Q: The target is PurS, a subunit of phosphoribosylformylglycinamidine synthase from Cyanobacteriota.

Target sequence: MPLYRARVQVSLRPSVLDPAGEATRAAAARLGVDGISRLRIGKAIEVELEAEDSERARAQLELLSDRLLANPVIENWQLDFISDTSAGA

Starting nanobody, numbered sequentially along the chain: QVQLQESGGGLVQAGSSLRLACAATGSGFFILSMGWYRQAPGKQRGMVAIIDIDGSTTYADSVKGRFTISRDNAKNTVYLQMNSLKPEDTATYYCHASVVRLLDGILRIRQYWGQGTQVTVSS

In silico complex, binder last:
């Protein structure tokens, strides 16, 4: 059964307050990095999945993202499959 | 690691009921979906019923209205209530699960199958 690799990026919706992002922006200013107008923190989650084909892999990853990895009320997610670039080298 | 243990199969008369159970055992995992597939001699294995982590259910057309899948979230166990059994339901029934683990910072999803339980419906 084929093995798929993917990355799920999870971020707060733009209208949702991000206290960790604001704290990080403030800390950067204290270190002398001024002028950051926007800083948002999210999660990058790597997933490996056995599936019969890419359509089934995507369906399972979407289910996982919607129901476990993200809170759909306050977060967005983006799914990207990771190509095996070692074969292309 | 994860083992699927099936129970409840047997030989019954047409029109009877059976209840299959499948428990996923092990540690360090959670279930994304569980369900039942069946395979009759000379046929490909086919989906019967699936229940996803959110409780959504999907049924094969041939069993809608007769079979009901349910899940005990606390026990990682699914049940298949099979009512109004027909000779055409005769098959080996396999439990299936999509299982998620966190290993070295990577979520790994793997597919597991039970050993199968025979359901035979005599006319």
């Amino acid at each position: 059964m084929p093995l798929y690799r993917a990355r799920v990026q999870v971020s707060l919706r733009p209208s949702v307050l991000d206290p960790a992002g604001e704290a990080t922006r403030a800390a950067a200013a204290r270190l002398g990095v001024d002028g950051i107008s926007r800083l948002r923190i999210g999660k990058a989650i790597e997933v490996e999945l056995e599936a019969e084909d890419s359509e089934r892999a995507r369906a399972q990853l979407e289910l996982l993202s919607d129901r476990l990895l993200a809170n759909p009320v306050i977060e967005n997610w983006q799914l990207d499959f990771i190509s095996d670039t070692s074969a292309g080298a | 690691q994860v083992q699927l243990q099936e129970s409840g199969g047997g030989l019954v008369q047409a029109g009877s009921s059976l209840r299959l159970a499948c428990a996923a055992t092990g540690s360090g995992f959670f279930i994304l979906s569980m369900g039942w597939y069946r395979q009759a001699p000379g046929k490909q294995r086919g989906m019967v019923a699936i229940i996803d982590i959110d409780g959504s259910t999907t049924y094969a057309d041939s069993v809608k209205g007769r079979f009901t899948i349910s899940r005990d979230n606390a026990k990682n166990t699914v049940y298949l209530q099979m009512n109004s059994l027909k000779p055409e339901d005769t098959a080996t029934y396999y439990c299936h699960a999509s299982v998620v683990r966190l290993l070295d910072g990577i979520l790994r999803i793997r597919q597991y199958w039970g050993q199968g339980t025979q359901v035979t419906v005599s006319s």

A: Every structure and binding outcome here is computed; none of these binders has been made or measured.

Q: The first step makes the binder replacements Ser56→Lys in CDR2 and Val99→Ile in CDR3. The starting design has no reliable placement, so neither has known contacts. What happens?

A: The variant ranks about the same, and the start is retained. Its placement is just as uncertain.

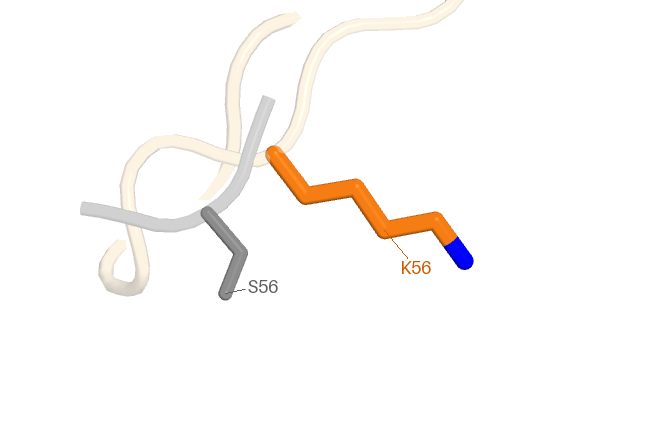
Ser56→Lys, with the old side chain gray and the new one orange; target residues, blue in these close-ups, are too distant to appear. Only one of the repeated predictions is pictured each time, with dashes for its possible hydrogen bonds; the discussion ignores those that don't recur across predictions.

Q: What about Leu107→Ser and Arg108→Glu in CDR3, also without known contacts?

A: This is a poorer predicted binder and is dropped. It still finds no definite position, so contacts cannot explain the decline.

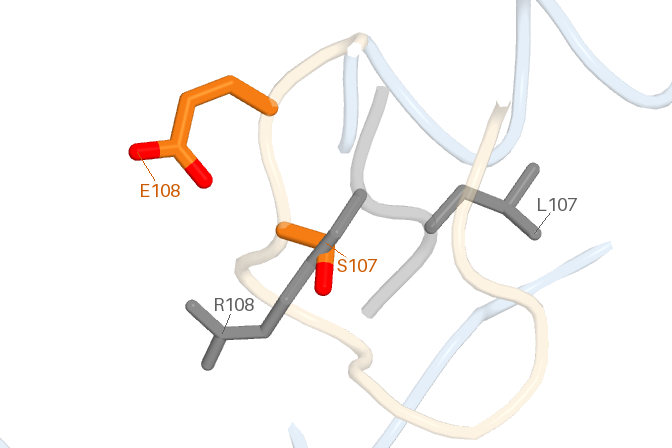
Leu107→Ser and Arg108→Glu, with the old binder laid onto the new pose and no target residue nearby.

Q: Again from the unplaced start, how do Phe30→Ile in CDR1, Val99→Ile and Arg108→Tyr fare?

A: They rank better, giving the best design so far. A pose emerges with Ile30 against target Leu68 and Tyr108 against target Glu48, while Ile99 makes no lasting contact. A branched hydrocarbon plausibly suits the leucine, and a ring can lie along glutamate's carbon stem, but the credit cannot be divided.

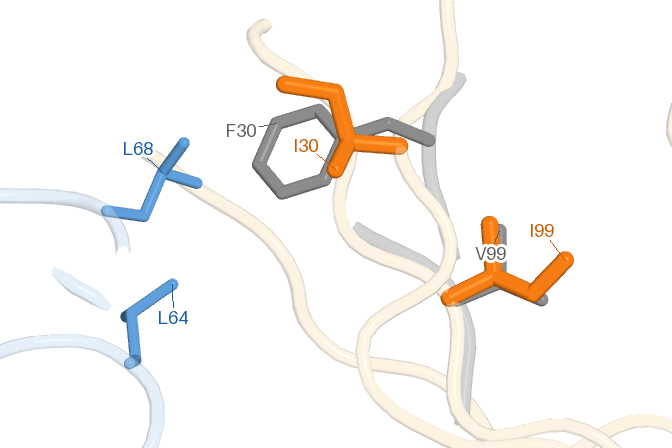
Phe30→Ile and Val99→Ile, with target Leu64 and Leu68.

Q: Tyr108 rests on target Glu48, and binder Gln111 hydrogen-bonds with target Glu50 through backbone atoms. What do Tyr108→His and Gln111→Lys do?

A: The design ranks far worse and is discarded. The pose becomes unreliable. Histidine offers less packing surface and lysine's side chain cannot accept hydrogen bonds, so either could contribute.

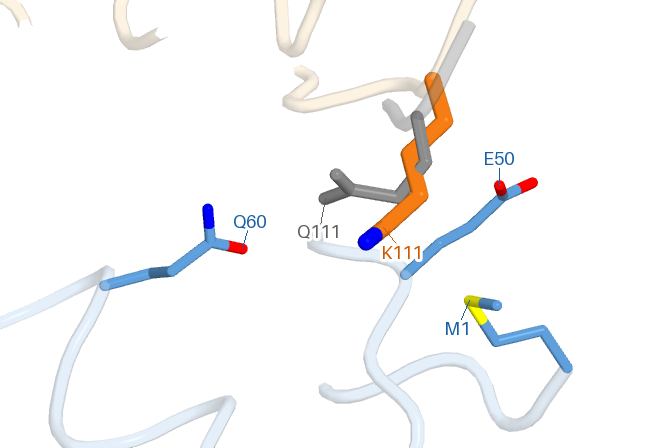
Gln111→Lys, with target Met1, Glu50 and Gln60.

Q: Next come Leu32→Gln, Leu107→Trp and Arg110→Lys. Leu32 in CDR1 touches the target helix at Gln60, Leu63 and Leu64. Leu107 touches target Ile45 and Val47 and pairs its backbone with Glu46 and Glu48. Arg110 forms a salt bridge with target Glu48 and lies against Glu50.

A: The result is a poorer predicted binder, with no dependable pose, and is not kept. Polar glutamine may suit the helix's leucines badly, tryptophan may crowd the strand, and lysine has less reach than arginine.

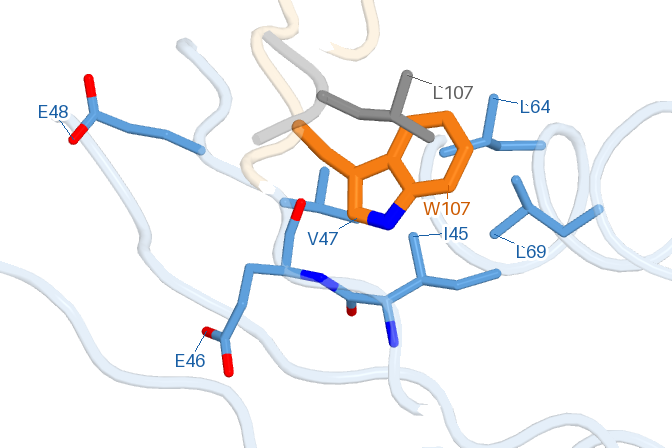
Leu107→Trp laid onto the earlier pose, with target Ile45, Val47 and neighbors.

Q: And Asp52→Leu with Ile109→Trp? Asp52 in CDR2 contacts target Leu63. Ile109 sits against target Val47, Leu49 and Leu64, its backbone bonded to Glu48 and Glu50.

A: That pair ranks far worse and is set aside. No clear pose survives. A bulky ring between strand and helix could disrupt the backbone pairing, though Leu52 may also be responsible.

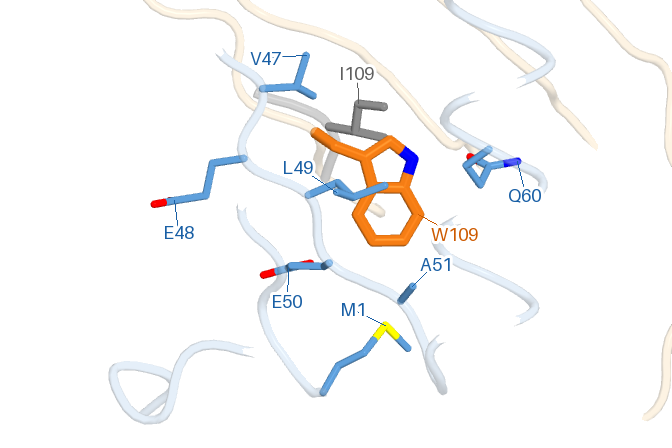
Ile109→Trp laid onto the earlier pose, with target Val47, Glu48, Leu49 and Glu50.

Q: Binder Ser33 only grazes target Gln60, and Asp54 lies against target Arg67. What follows from Ser33→Ile and Asp54→Ala?

A: A far better predicted binder, now the best design so far. Ile33 packs against target Gln60 and Leu63, Ala54 keeps the Arg67 contact, and binder Gln111 gains a hydrogen bond to Gln60. Isoleucine probably covers helix surface that serine leaves open, although Ala54 may share the credit. Contact with Arg67 evidently needs no acid at 54.

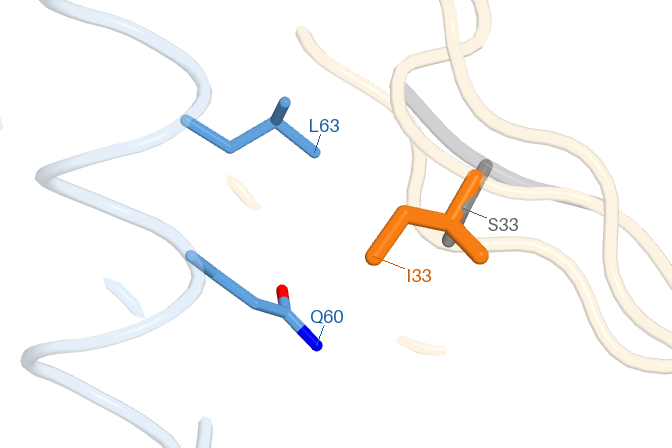
Ser33→Ile, with target Gln60 and Leu63.

Q: Neither Thr58 in CDR2 nor Leu103 in CDR3 consistently touches the target. Do Thr58→Glu and Leu103→Ile matter?

A: The ranking hardly moves, so neither is adopted. The new side chains make no steady contact either, which may explain the indifference.

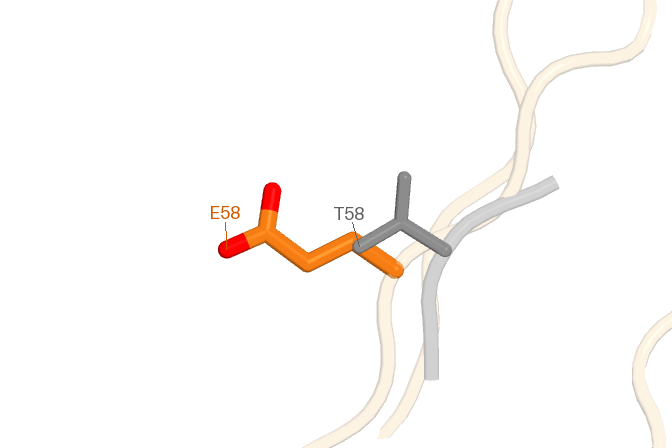
Thr58→Glu, with no target residue nearby.

Q: How about Leu32→Gly and Leu107→Arg, where the leucines meet the target's helix and strand respectively?

A: The variant ranks far worse and is rejected. Its placement is uncertain. Glycine removes the side chain covering target Leu63 and Leu64, while arginine brings charge toward Ile45 and Val47; both plausibly cost hydrophobic packing.

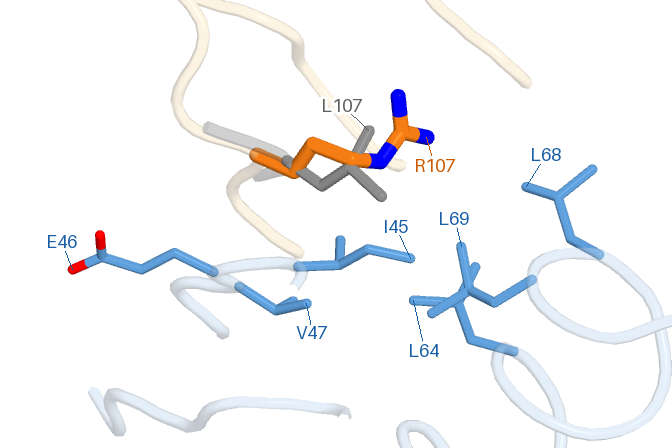
Leu107→Arg laid onto the earlier pose, with target Ile45, Val47 and neighbors.

Q: What of Leu103→Ile with Asp104→Gly, two CDR3 positions lacking regular target contact?

A: Predicted binding is about unchanged, and the best design so far stands. Both stay off the interface, where losing this charge seems to matter little.

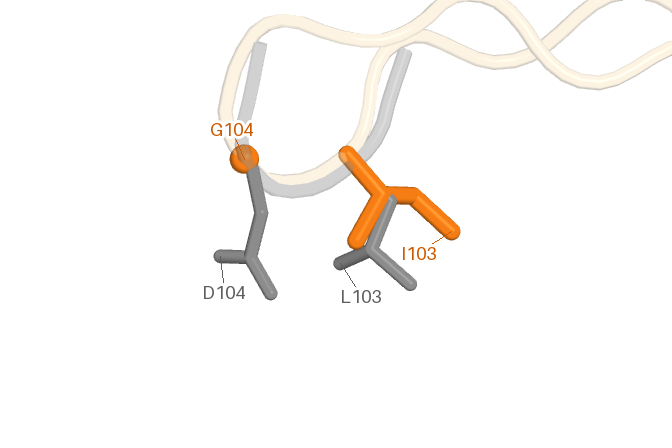
Leu103→Ile and Asp104→Gly, with no target residue nearby.

Q: Back at the leucines on the helix and strand, what do Leu32→Thr and Leu107→Met give?

A: A far poorer predicted binder, which is discarded. Again there is no trustworthy pose. Threonine is shorter and more polar, and methionine lacks leucine's branching, so shape may count alongside hydrophobicity. Neither position is changed alone, leaving the blame open.

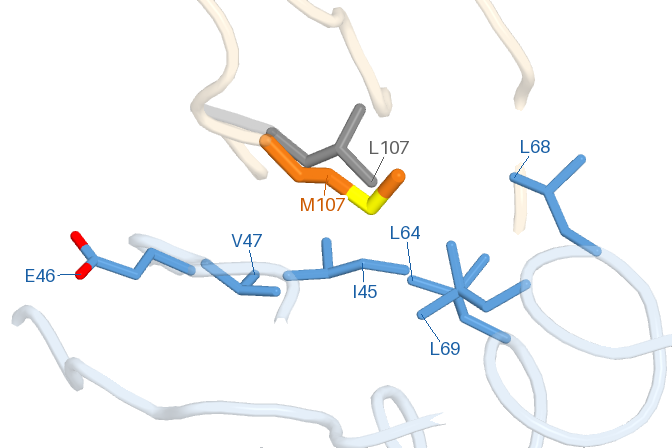
Leu107→Met, with target Ile45, Val47 and neighbors.

Q: Binder Asp52 touches target Leu63, and Ile53 touches Leu63 and Arg67. How do Asp52→Leu and Ile53→Phe do?

A: They rank far worse and are dropped. The binder loses its defined position. Leu52 appears in two such losses, hinting that aspartate supports the loop's shape, but phenylalanine could equally crowd the helix.

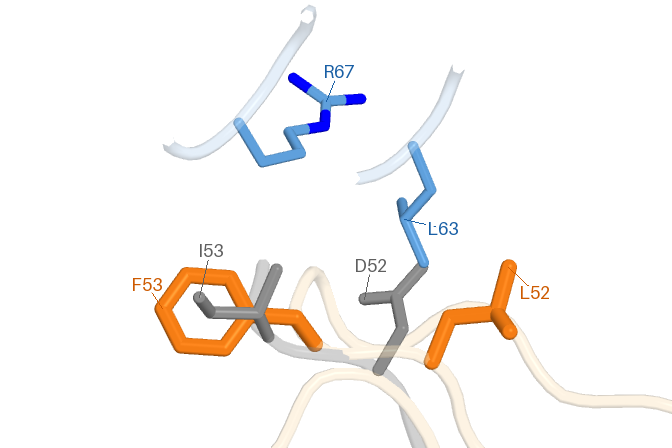
Asp52→Leu and Ile53→Phe, with target Leu63 and Arg67.

Q: Consider Ile30→Phe, Ile33→Thr and Ile99→Val. Ile30 contacts target Leu68, Ile33 contacts Gln60 and Leu63, and Ile99 has no stable partner.

A: This ranks worse, so the isoleucines stay. Phe30 still reaches Leu68 and Val99 remains uninvolved, but Thr33 only brushes the helix. Binder Val100 loses target Leu64, and Gln111 loses its bond to Gln60. That fits a need for nonpolar bulk at 33, without isolating it.

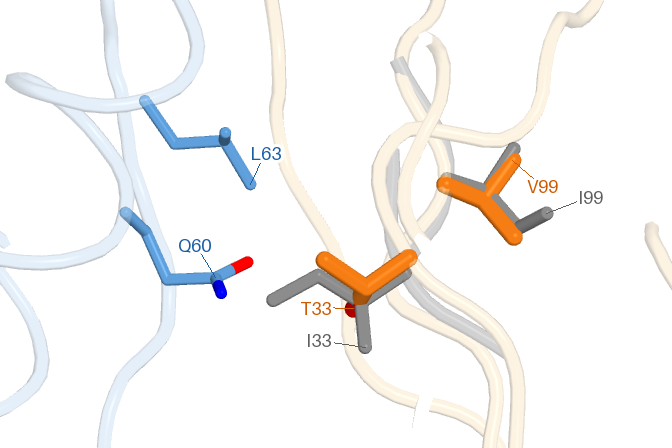
Ile33→Thr and Ile99→Val, with target Gln60 and Leu63.

Q: And Leu102→Asp with Leu103→Ile, in a stretch of CDR3 with no persistent target contact?

A: The pair makes a better predicted binder and becomes the best design so far. Neither new residue holds a contact, so the interface does not explain the gain. Aspartate might suit an exposed loop, but it is never tried alone.

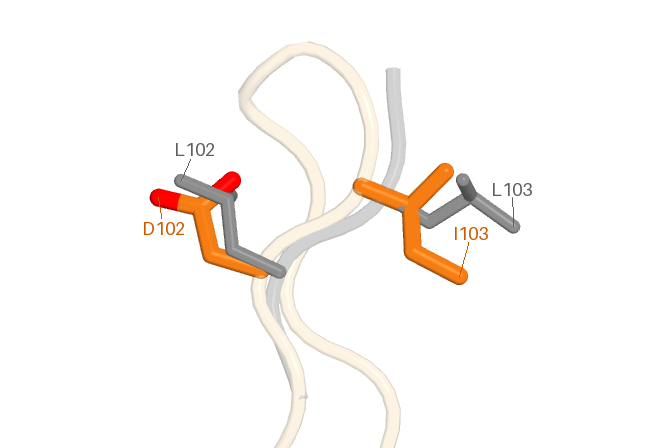
Leu102→Asp and Leu103→Ile, with no target residue nearby.

Q: What happens with Ile33→Leu, Ala54→Ile and Tyr108→Ile? The old residues touch target Gln60 and Leu63, Arg67, and Glu48, respectively.

A: The design ranks worse and is not carried forward. Ile54 and Ile108 keep their partners, but Leu33 barely reaches the helix. Isoleucine's branching near the backbone may fit better at 33, though the other replacements could also cost something.

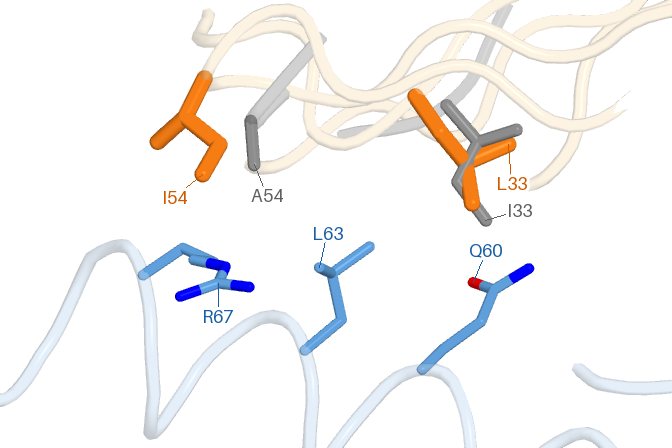
Ile33→Leu and Ala54→Ile, with target Gln60, Leu63 and Arg67.

Q: Binder Ala54 meets target Arg67, Val100 meets Leu64, and Leu107 meets Ile45 and Val47. What about Ala54→Val, Val100→Ser and Leu107→Val?

A: Predicted binding is far poorer, and all three are discarded. No convincing pose remains. Serine and the shorter valine at 107 probably strip hydrophobic cover from helix and strand together; Val54's share is unknown.

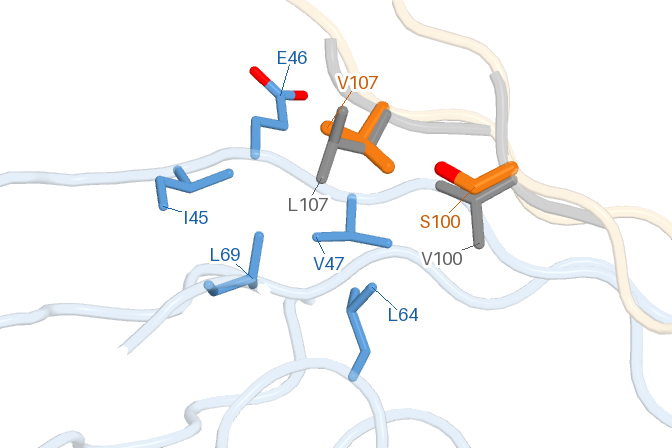
Leu107→Val and Val100→Ser, with target Ile45, Val47 and Leu64.

Q: Now take Thr58→Glu and Ile103→Leu, both off the interface, with Tyr108→Lys, which lies against target Glu48.

A: The combination ranks worse and is dropped. Positions 58 and 103 stay uninvolved, and Lys108 packs against Glu48 without a salt bridge. Binder Ile106 gains contact with Glu48 and Arg110 bridges to target Glu50, but Gln111 loses a backbone hydrogen bond to Glu50. The strand pairing may be loosening at that end.

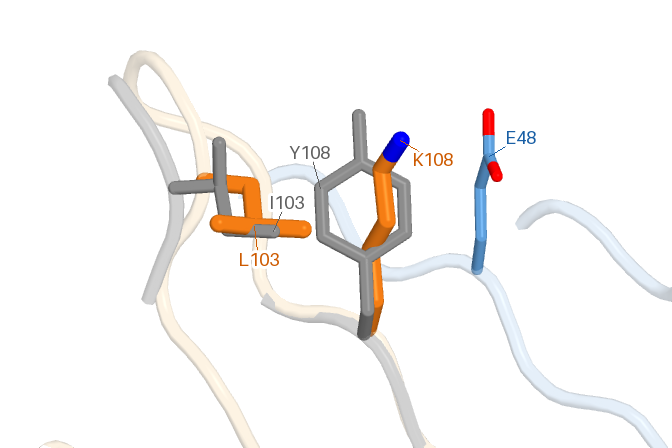
Tyr108→Lys and Ile103→Leu, with target Glu48.

Q: Binder Ile106 rests on target Glu46, and Tyr108 on Glu48. How do Ile106→Val and Tyr108→Arg compare?

A: They give a poorer predicted binder and are not kept. Val106 shifts to Glu48, and Arg108 forms a salt bridge with it. Binder Arg110 trades Glu48 for Glu50, and Gln111 again loses its backbone bond. The new charge pair may simply displace an existing one.

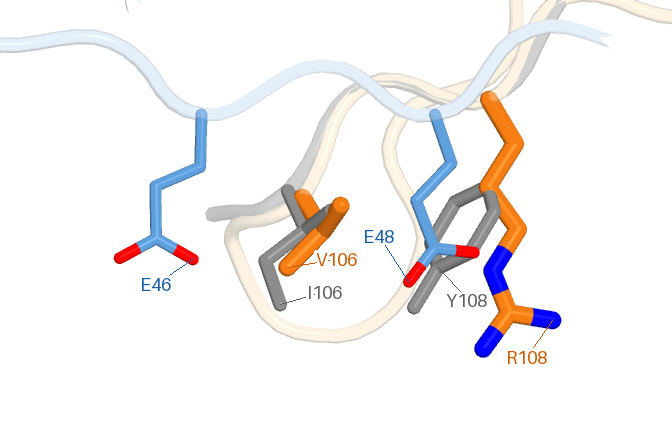
Ile106→Val and Tyr108→Arg, with target Glu46 and Glu48.

Q: Which design is best overall?

A: The one carrying Phe30→Ile, Ser33→Ile, Asp54→Ala, Val99→Ile, Leu102→Asp, Leu103→Ile and Arg108→Tyr. It ranks far better than the start, with a moderately confident predicted interface.

Its sequence: QVQLQESGGGLVQAGSSLRLACAATGSGFIILIMGWYRQAPGKQRGMVAIIDIAGSTTYADSVKGRFTISRDNAKNTVYLQMNSLKPEDTATYYCHASIVRDIDGILYIRQYWGQGTQVTVSS

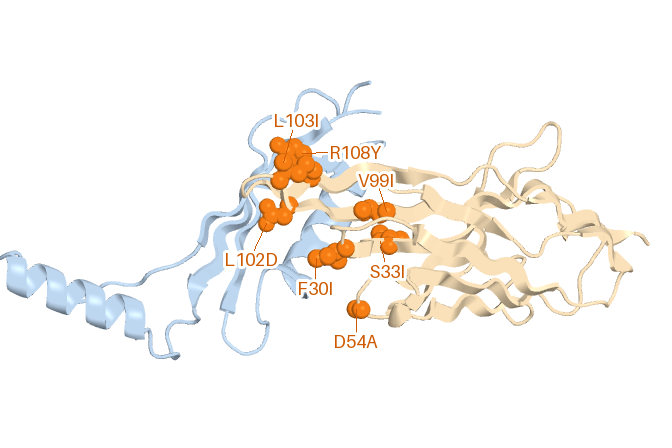
The final complex, with the target pale blue, the binder pale orange and side chains differing from the start as orange spheres.

Q: What does this target want from a binder?

A: The predictions favor a CDR3 that pairs backbone to backbone with the target strand at Glu46, Glu48 and Glu50. Binder Leu107 and Ile109 supply those bonds and medium-sized hydrophobic side chains for target Ile45, Val47 and Leu49. Binder Tyr108 and Arg110 meet Glu48 with a ring and a positive charge, while Gln111 hydrogen-bonds to target Glu50 and Gln60.

On the target helix, they favor compact nonpolar residues: binder Ile30, Leu32, Ile33, Ile53 and Val100 cover Leu63, Leu64 and Leu68, with small Ala54 beside Arg67. Binder Asp52 is worth retaining, as is Ser98, which bonds to target Gln60.

Since replacements come in groups, individual preferences are inferences. The predictions discourage large rings at binder positions 53, 107 and 109, small or polar residues at 32, 33 and 100, other substitutes for Leu107, and trading Tyr108 for a positive charge merely because the target strand is acidic.